# A helical minibinder against a NifU N-terminal domain

A phenylalanine on a short helix, close to loops bearing cysteine and glycine, marks the binding site considered here. The target is a NIF system FeS cluster assembly NifU N-terminal domain-containing protein, and the binder is a 77-residue minibinder that meets it with two helices. All structures and binding outcomes are predicted, not measured.

Target sequence: MQKYSKKVLEHFTKPHNQGKIKNADGVGTVGNPKCGDIMRLYIKVSKDKQGQEIIKDVKFETLGCGAAISTSSMTTDLAKGKTIKQALEITNKSVAEELGGLPTAKMHCSNLAADALHAAIKNYKNKRY

Starting binder: SRRKRELEALLASAKENMEELTEVSEGEMRKYRKKIKDGKNAKKARKELRKVRRNLRNILRLHRARVAELEAEIAAQ

In silico complex, binder last:
């Protein structure tokens, strides 16, 4: 059994923002075809007082191991309330760092939630224009 | 067939994930049950135990649906 940090255990067993968003502004899905992990993130976008697009709400549905679920949960925490520009700065590496690290085997195959967030933002932008 | 072998590998992976999810979550639940038995922050521990138990049930439901989908695809090969 992989040894997970305290933060990974918290986000794994009590994930934040799990679920769907009905009529989401963007949806991103990333999968690892070798292991079958599937990470799906939903975003709602609004404008702040300065007119910048912000991620008003974000949720996820993930099929996978504890690393996949915990990184999805942390990614949604990091993205919520951020501008689109700030959210695009979130990386798989930065998510793993916020969780206190991941087992080495998980860093390369199950830590894909930031990619799913980027895909959701790309999906949102493609729909607008 | 190659497709059947690929589906069987995905099925094995999904089942392995369910085992991990169960084992880790049950370990966390045991910690909260001990706190409740010892009277240490029991109200908070009961709340946390319910969250972990509910999440495990929901995640396993999703994974079981994936397992059933894969089993059906394998049977159709």

Each mutant is compared with the parent sequence, meaning the best design at that point. Residues belong to the binder unless assigned to the target.

## The surface around target F12 and G64

Once N17Y/E20D is made, the predicted interaction is severely undermined. N17 originally rests against target G64 and C65, while E20 hydrogen-bonds to target Y4 and the target G66 backbone. The tyrosine reaches target F12 and I69, but the shorter aspartate makes neither bond, and the binder shifts, losing its polar links to target K14.

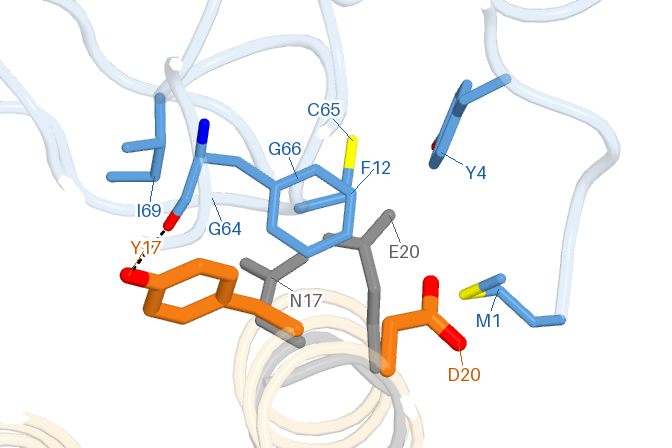
N17Y/E20D near target Y4, F12 and G66, with the old binder laid onto the new pose (old side chains gray, new orange, target residues blue). Only one of the repeated predictions is pictured each time, with dashes for its possible hydrogen bonds; the description keeps to bonds found in a majority of the models.

Were the binder to take on L10E/E48D/H63F, the expected result would be essentially no change in binding. D48 retains the salt bridge to target K14. F63 gives up histidine's hydrogen bond to the target G64 backbone but lies against target L63 and G64, which may compensate.

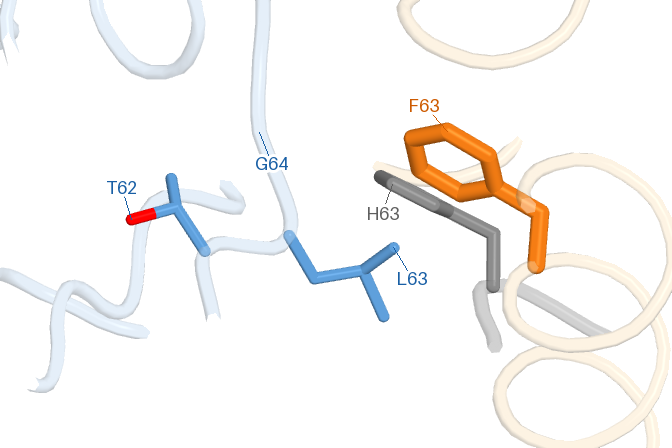
H63F beside target T62, L63 and G64.

The binder with E20M/L21F/H63W is predicted to underperform the parent sequence badly. No reliable pose emerges, so explanation is tentative: methionine cannot reproduce the hydrogen bonds of E20, and two larger rings may crowd target F12 and L63.

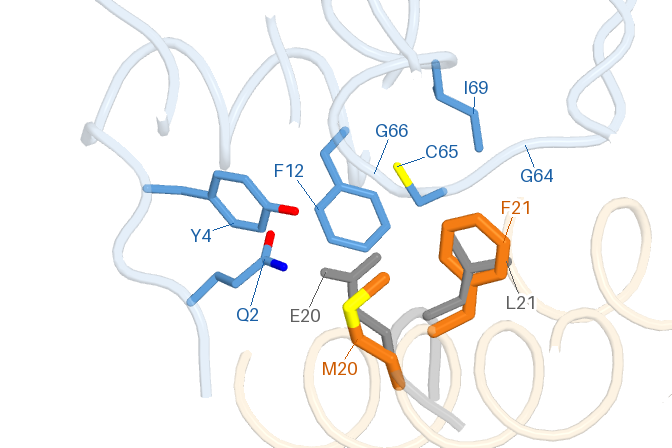
L21F/E20M near target Y4, F12 and I69.

The verdict on N17I/S25Y is much poorer predicted binding. Y25 gains contact with target F12 and T13, yet I17 loses target C65, and the backbone bonds from E20 to target G66 and N55 to target F12 disappear. A branched side chain may fit this loop poorly, although neither mutation is tested alone.

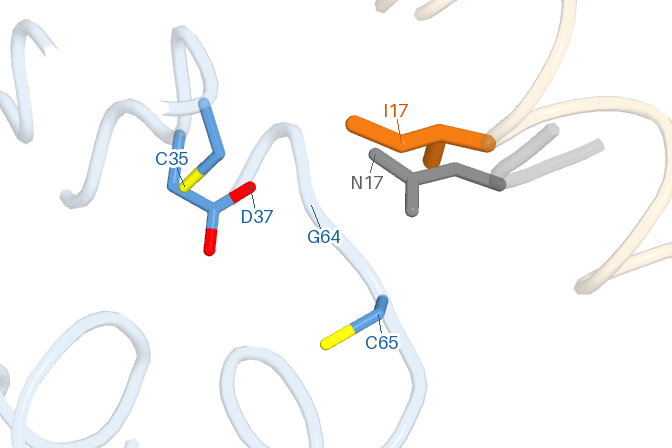
N17I near target C35, G64 and C65.

For the E20F/L62R/R66T mutant, computed binding strength shrinks sharply. The complex cannot be modelled with confidence. Plausible causes include removing the carboxylate that bridges target Y4 and G66 and shortening the arginine that leans on target L63.

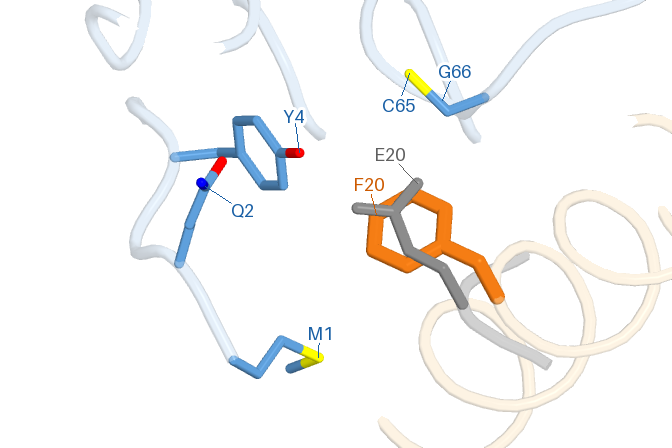
E20F near target Y4, C65 and G66.

## The loop at target P15 and Q18

The N55Q/R66P mutant shows poorer predicted binding. The longer Q55 keeps the hydrogen bond to target Q18 but loses those to the backbone of target F12 and T13. P66 largely withdraws from target L63, and proline may also distort the second helix.

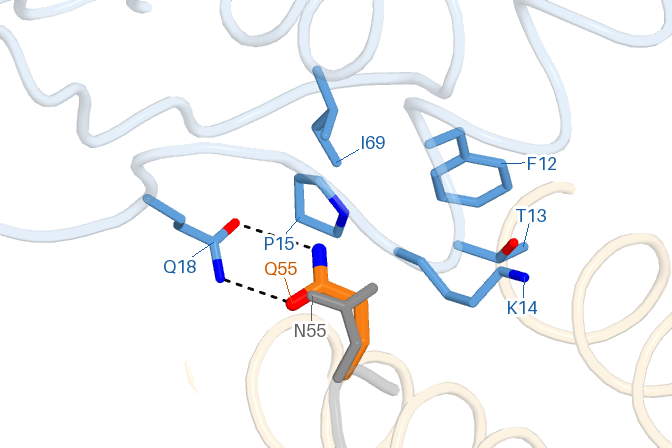
N55Q among target F12, T13, P15 and Q18.

Once K37R/N55F/N58Y is made, the modelled interaction is strengthened. F55 exchanges asparagine's hydrogen bonds for nonpolar contact with target P15 and I69. Position 58, previously unengaged, now lies against target Q18 and hydrogen-bonds to it, while position 37 remains off the interface. The aromatic pair probably covers this patch better, although individual contributions are unresolved. All three mutations enter the parent sequence.

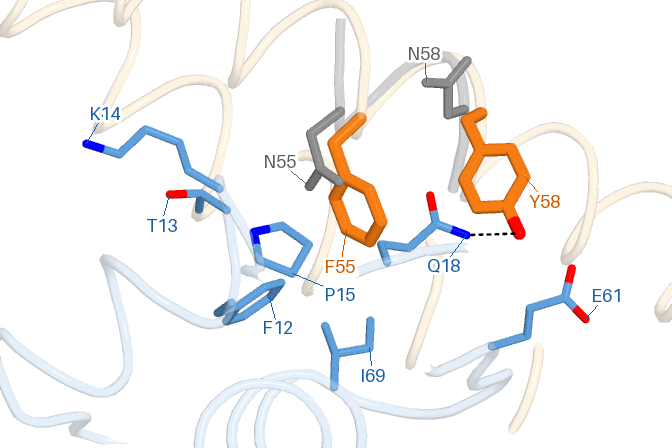
N55F/N58Y near target P15, Q18 and I69.

## The cysteine-bearing loops

Were the binder to take on N17G/E20R, the result would be a large predicted loss of binding. No dependable pose is found. Glycine removes the side chain facing target G64 and C65 and may loosen the helix, while arginine replaces a hydrogen-bond acceptor with a positively charged donor.

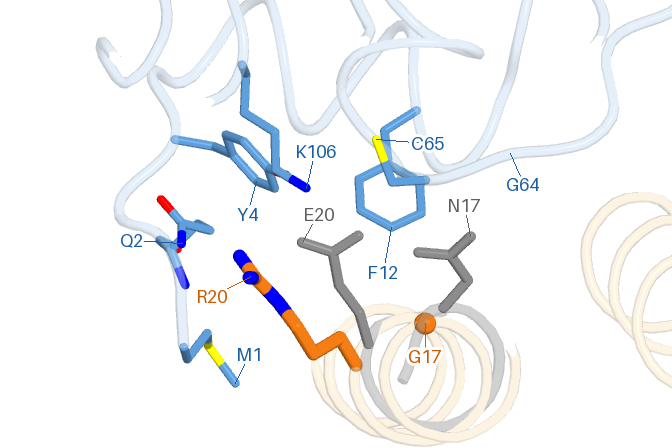
E20R/N17G laid onto the earlier design's pose, near target Y4, F12, G64 and C65.

The binder with L10M/L62V roughly matches the parent sequence in predicted binding. Position 10 trades target C35 for target P33 and G36, and position 62 only grazes target L63 with either side chain, suggesting a loose fit at both places.

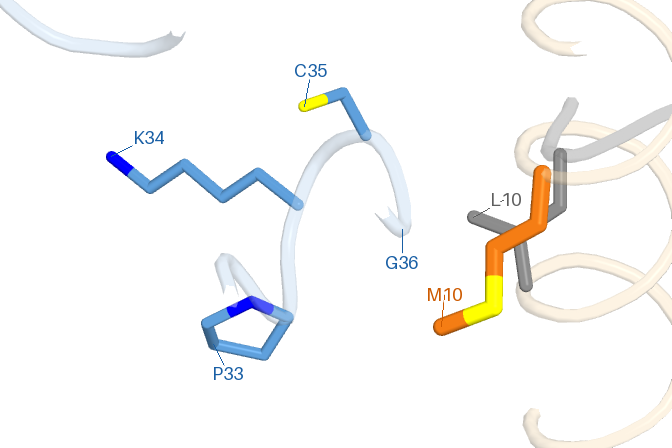
L10M along the target loop from P33 to G36.

The verdict on L21H/H63F is improved predicted binding. H21 preserves leucine's contact with target F12 and adds a hydrogen bond to the target G64 backbone, just as position 63 relinquishes its own. F63 still covers target L63 and G64, and L62 now settles against target L63, although N17 and I59 each lose a contact. Since H63F appeared earlier in a neutral mutant, H21 or the pairing may be responsible, but the backgrounds differ. Both mutations are carried forward.

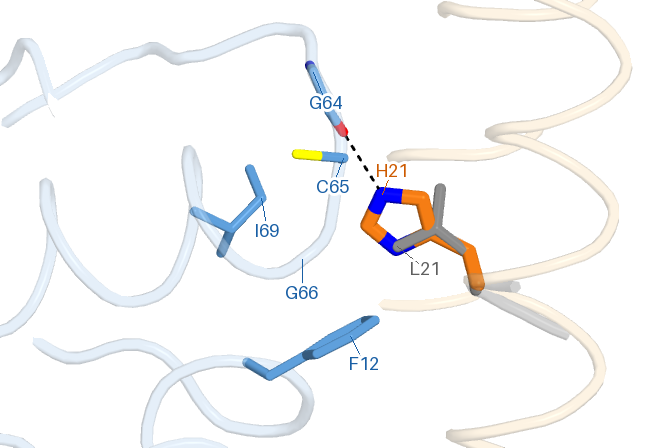
L21H near target F12, G64 and I69.

## The flanks and outer surface

For the E48D/I59M mutant, computed binding strength persists. M59 reaches target L63 and I69, which isoleucine only brushes in the parent sequence, and D48 keeps the salt bridge. Any gain may be offset as K44 approaches the like-charged target K14 and R66 loses a hydrogen bond to the target G36 backbone.

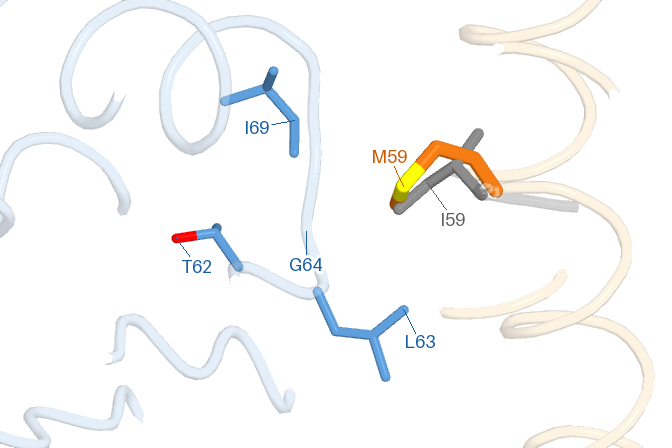
I59M near target L63 and I69.

The E28Y/E48L/Y58M mutant shows far poorer predicted binding. Its placement is uncertain, but leucine cannot form the salt bridge to target K14, nor can methionine reproduce tyrosine's bond to target Q18. Added bulk at position 28, formerly just within reach of target L9 and T13, may also contribute.

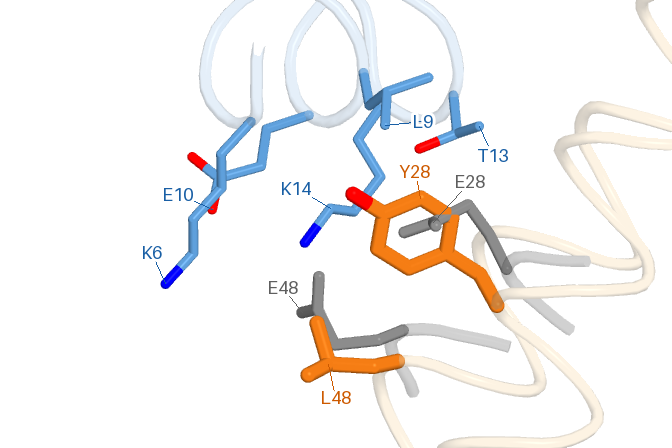
E28Y/E48L near target L9, T13 and K14.

Once A9E/T22I/N41D is made, the predicted interaction is preserved. None of these positions engages the target consistently before or after mutation. The bond from R66 to target G36 disappears, apparently at little cost.

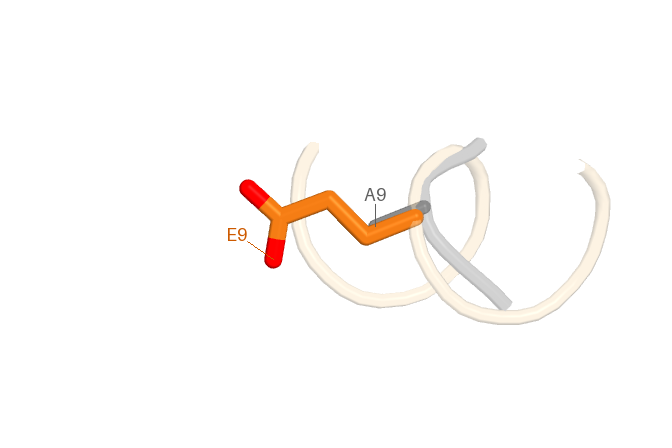
A9E, with no target residue close enough to be drawn.

Were the binder to take on A9E/E48D, no appreciable change in binding would be expected. Position 9 stays out of contact, and aspartate again pairs with target K14 despite the nearby K44. Charge seems to matter more than length at position 48.

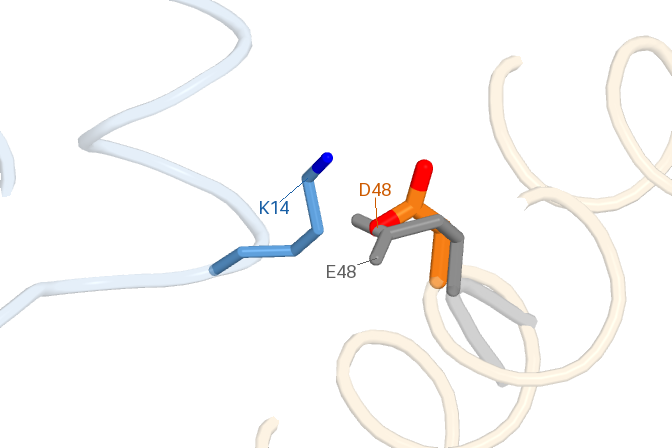
E48D beside target K14.

The binder with L10E/S13A is predicted to match the parent sequence. Both positions let go of target C35: E10 moves to target P33, and alanine lacks the hydroxyl for serine's bond to the backbone. These contacts therefore appear dispensable.

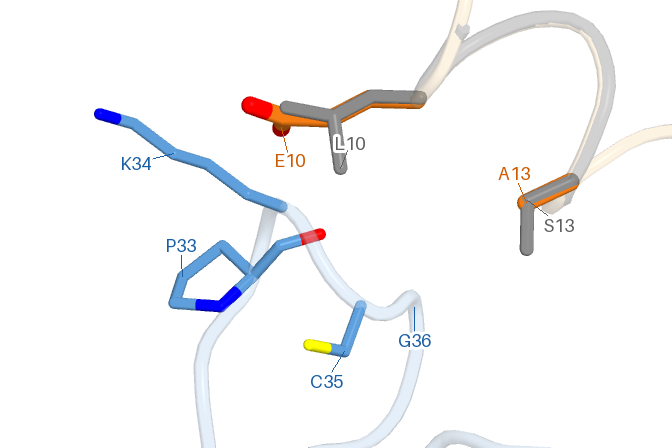
L10E/S13A near target P33, K34, C35 and G36.

The verdict on E26G/L62K is that computed binding is essentially unaffected. Position 26 has no lasting contact either way, and K62 merely skims target L63, suggesting that leucine's closer fit adds little.

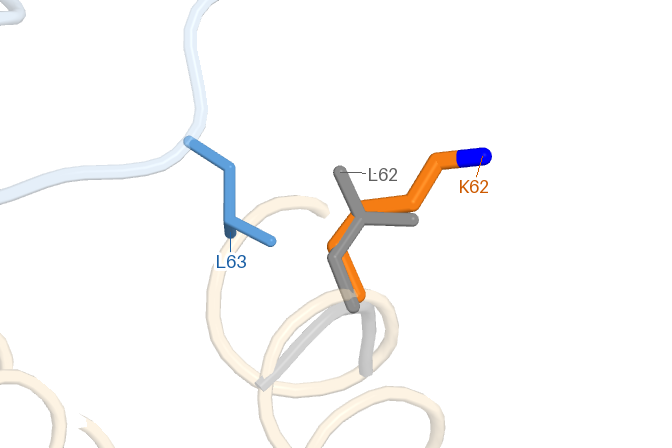
L62K beside target L63.

For the L10E/E48D mutant, predicted binding strength holds steady. Position 10 moves from target C35 to target K34 without forming a salt bridge, while D48 maintains its pairing with target K14. Again K44 nears that lysine and R66 releases target G36, with no evident penalty.

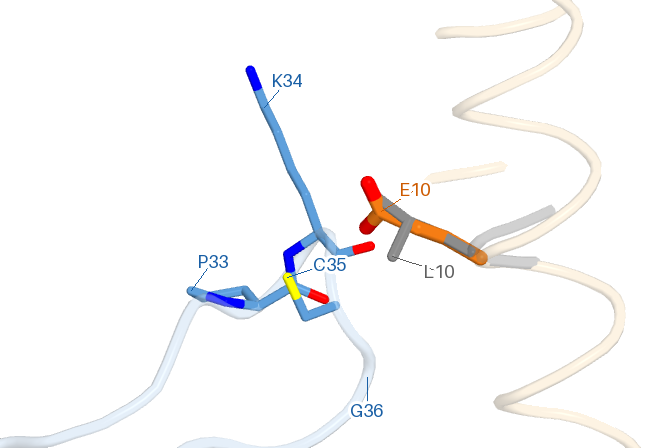
L10E near target K34 and C35.

## What the target wants from a binder

The best design carries L21H/K37R/N55F/N58Y/H63F. It has a confidently modelled interface and is predicted to bind far better than the starting binder.

Final binder: SRRKRELEALLASAKENMEEHTEVSEGEMRKYRKKIRDGKNAKKARKELRKVRRFLRYILRLFRARVAELEAEIAAQ

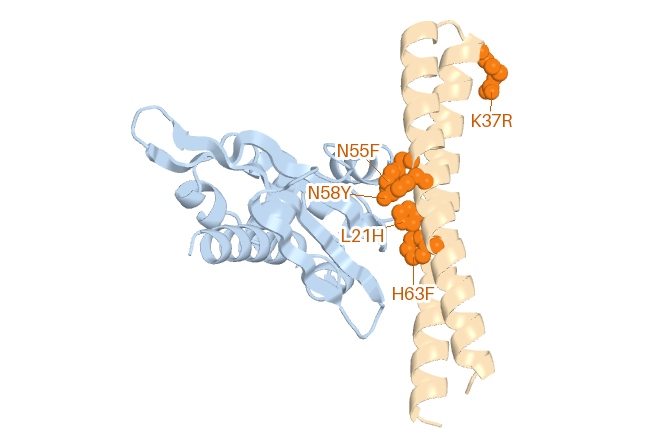
The final complex, with the target pale blue, the binder pale orange and side chains that differ from the start as orange spheres.

On the first helix, the predictions favor polar side chains fitted around target F12 and the target loop from G64 to G66. These are asparagine at 17, glutamate at 20 to reach target Y4 and G66, and histidine at 21 to combine ring contact with a backbone hydrogen bond. On the second helix, they favor phenylalanine at 55 against target P15 and I69, tyrosine at 58 for target Q18, phenylalanine at 63 over target L63 and G64, and either acidic residue at 48 opposite target K14.

Positions 10, 13, 59 and 62 each tolerate some substitution without predicted gain. The predictions argue against replacing N17 or E20, since every such mutant fares much worse, and suggest avoiding proline at 66 or the joint loss of the polar groups at 48 and 58. Because every mutant combines mutations, these preferences for individual positions remain inferences.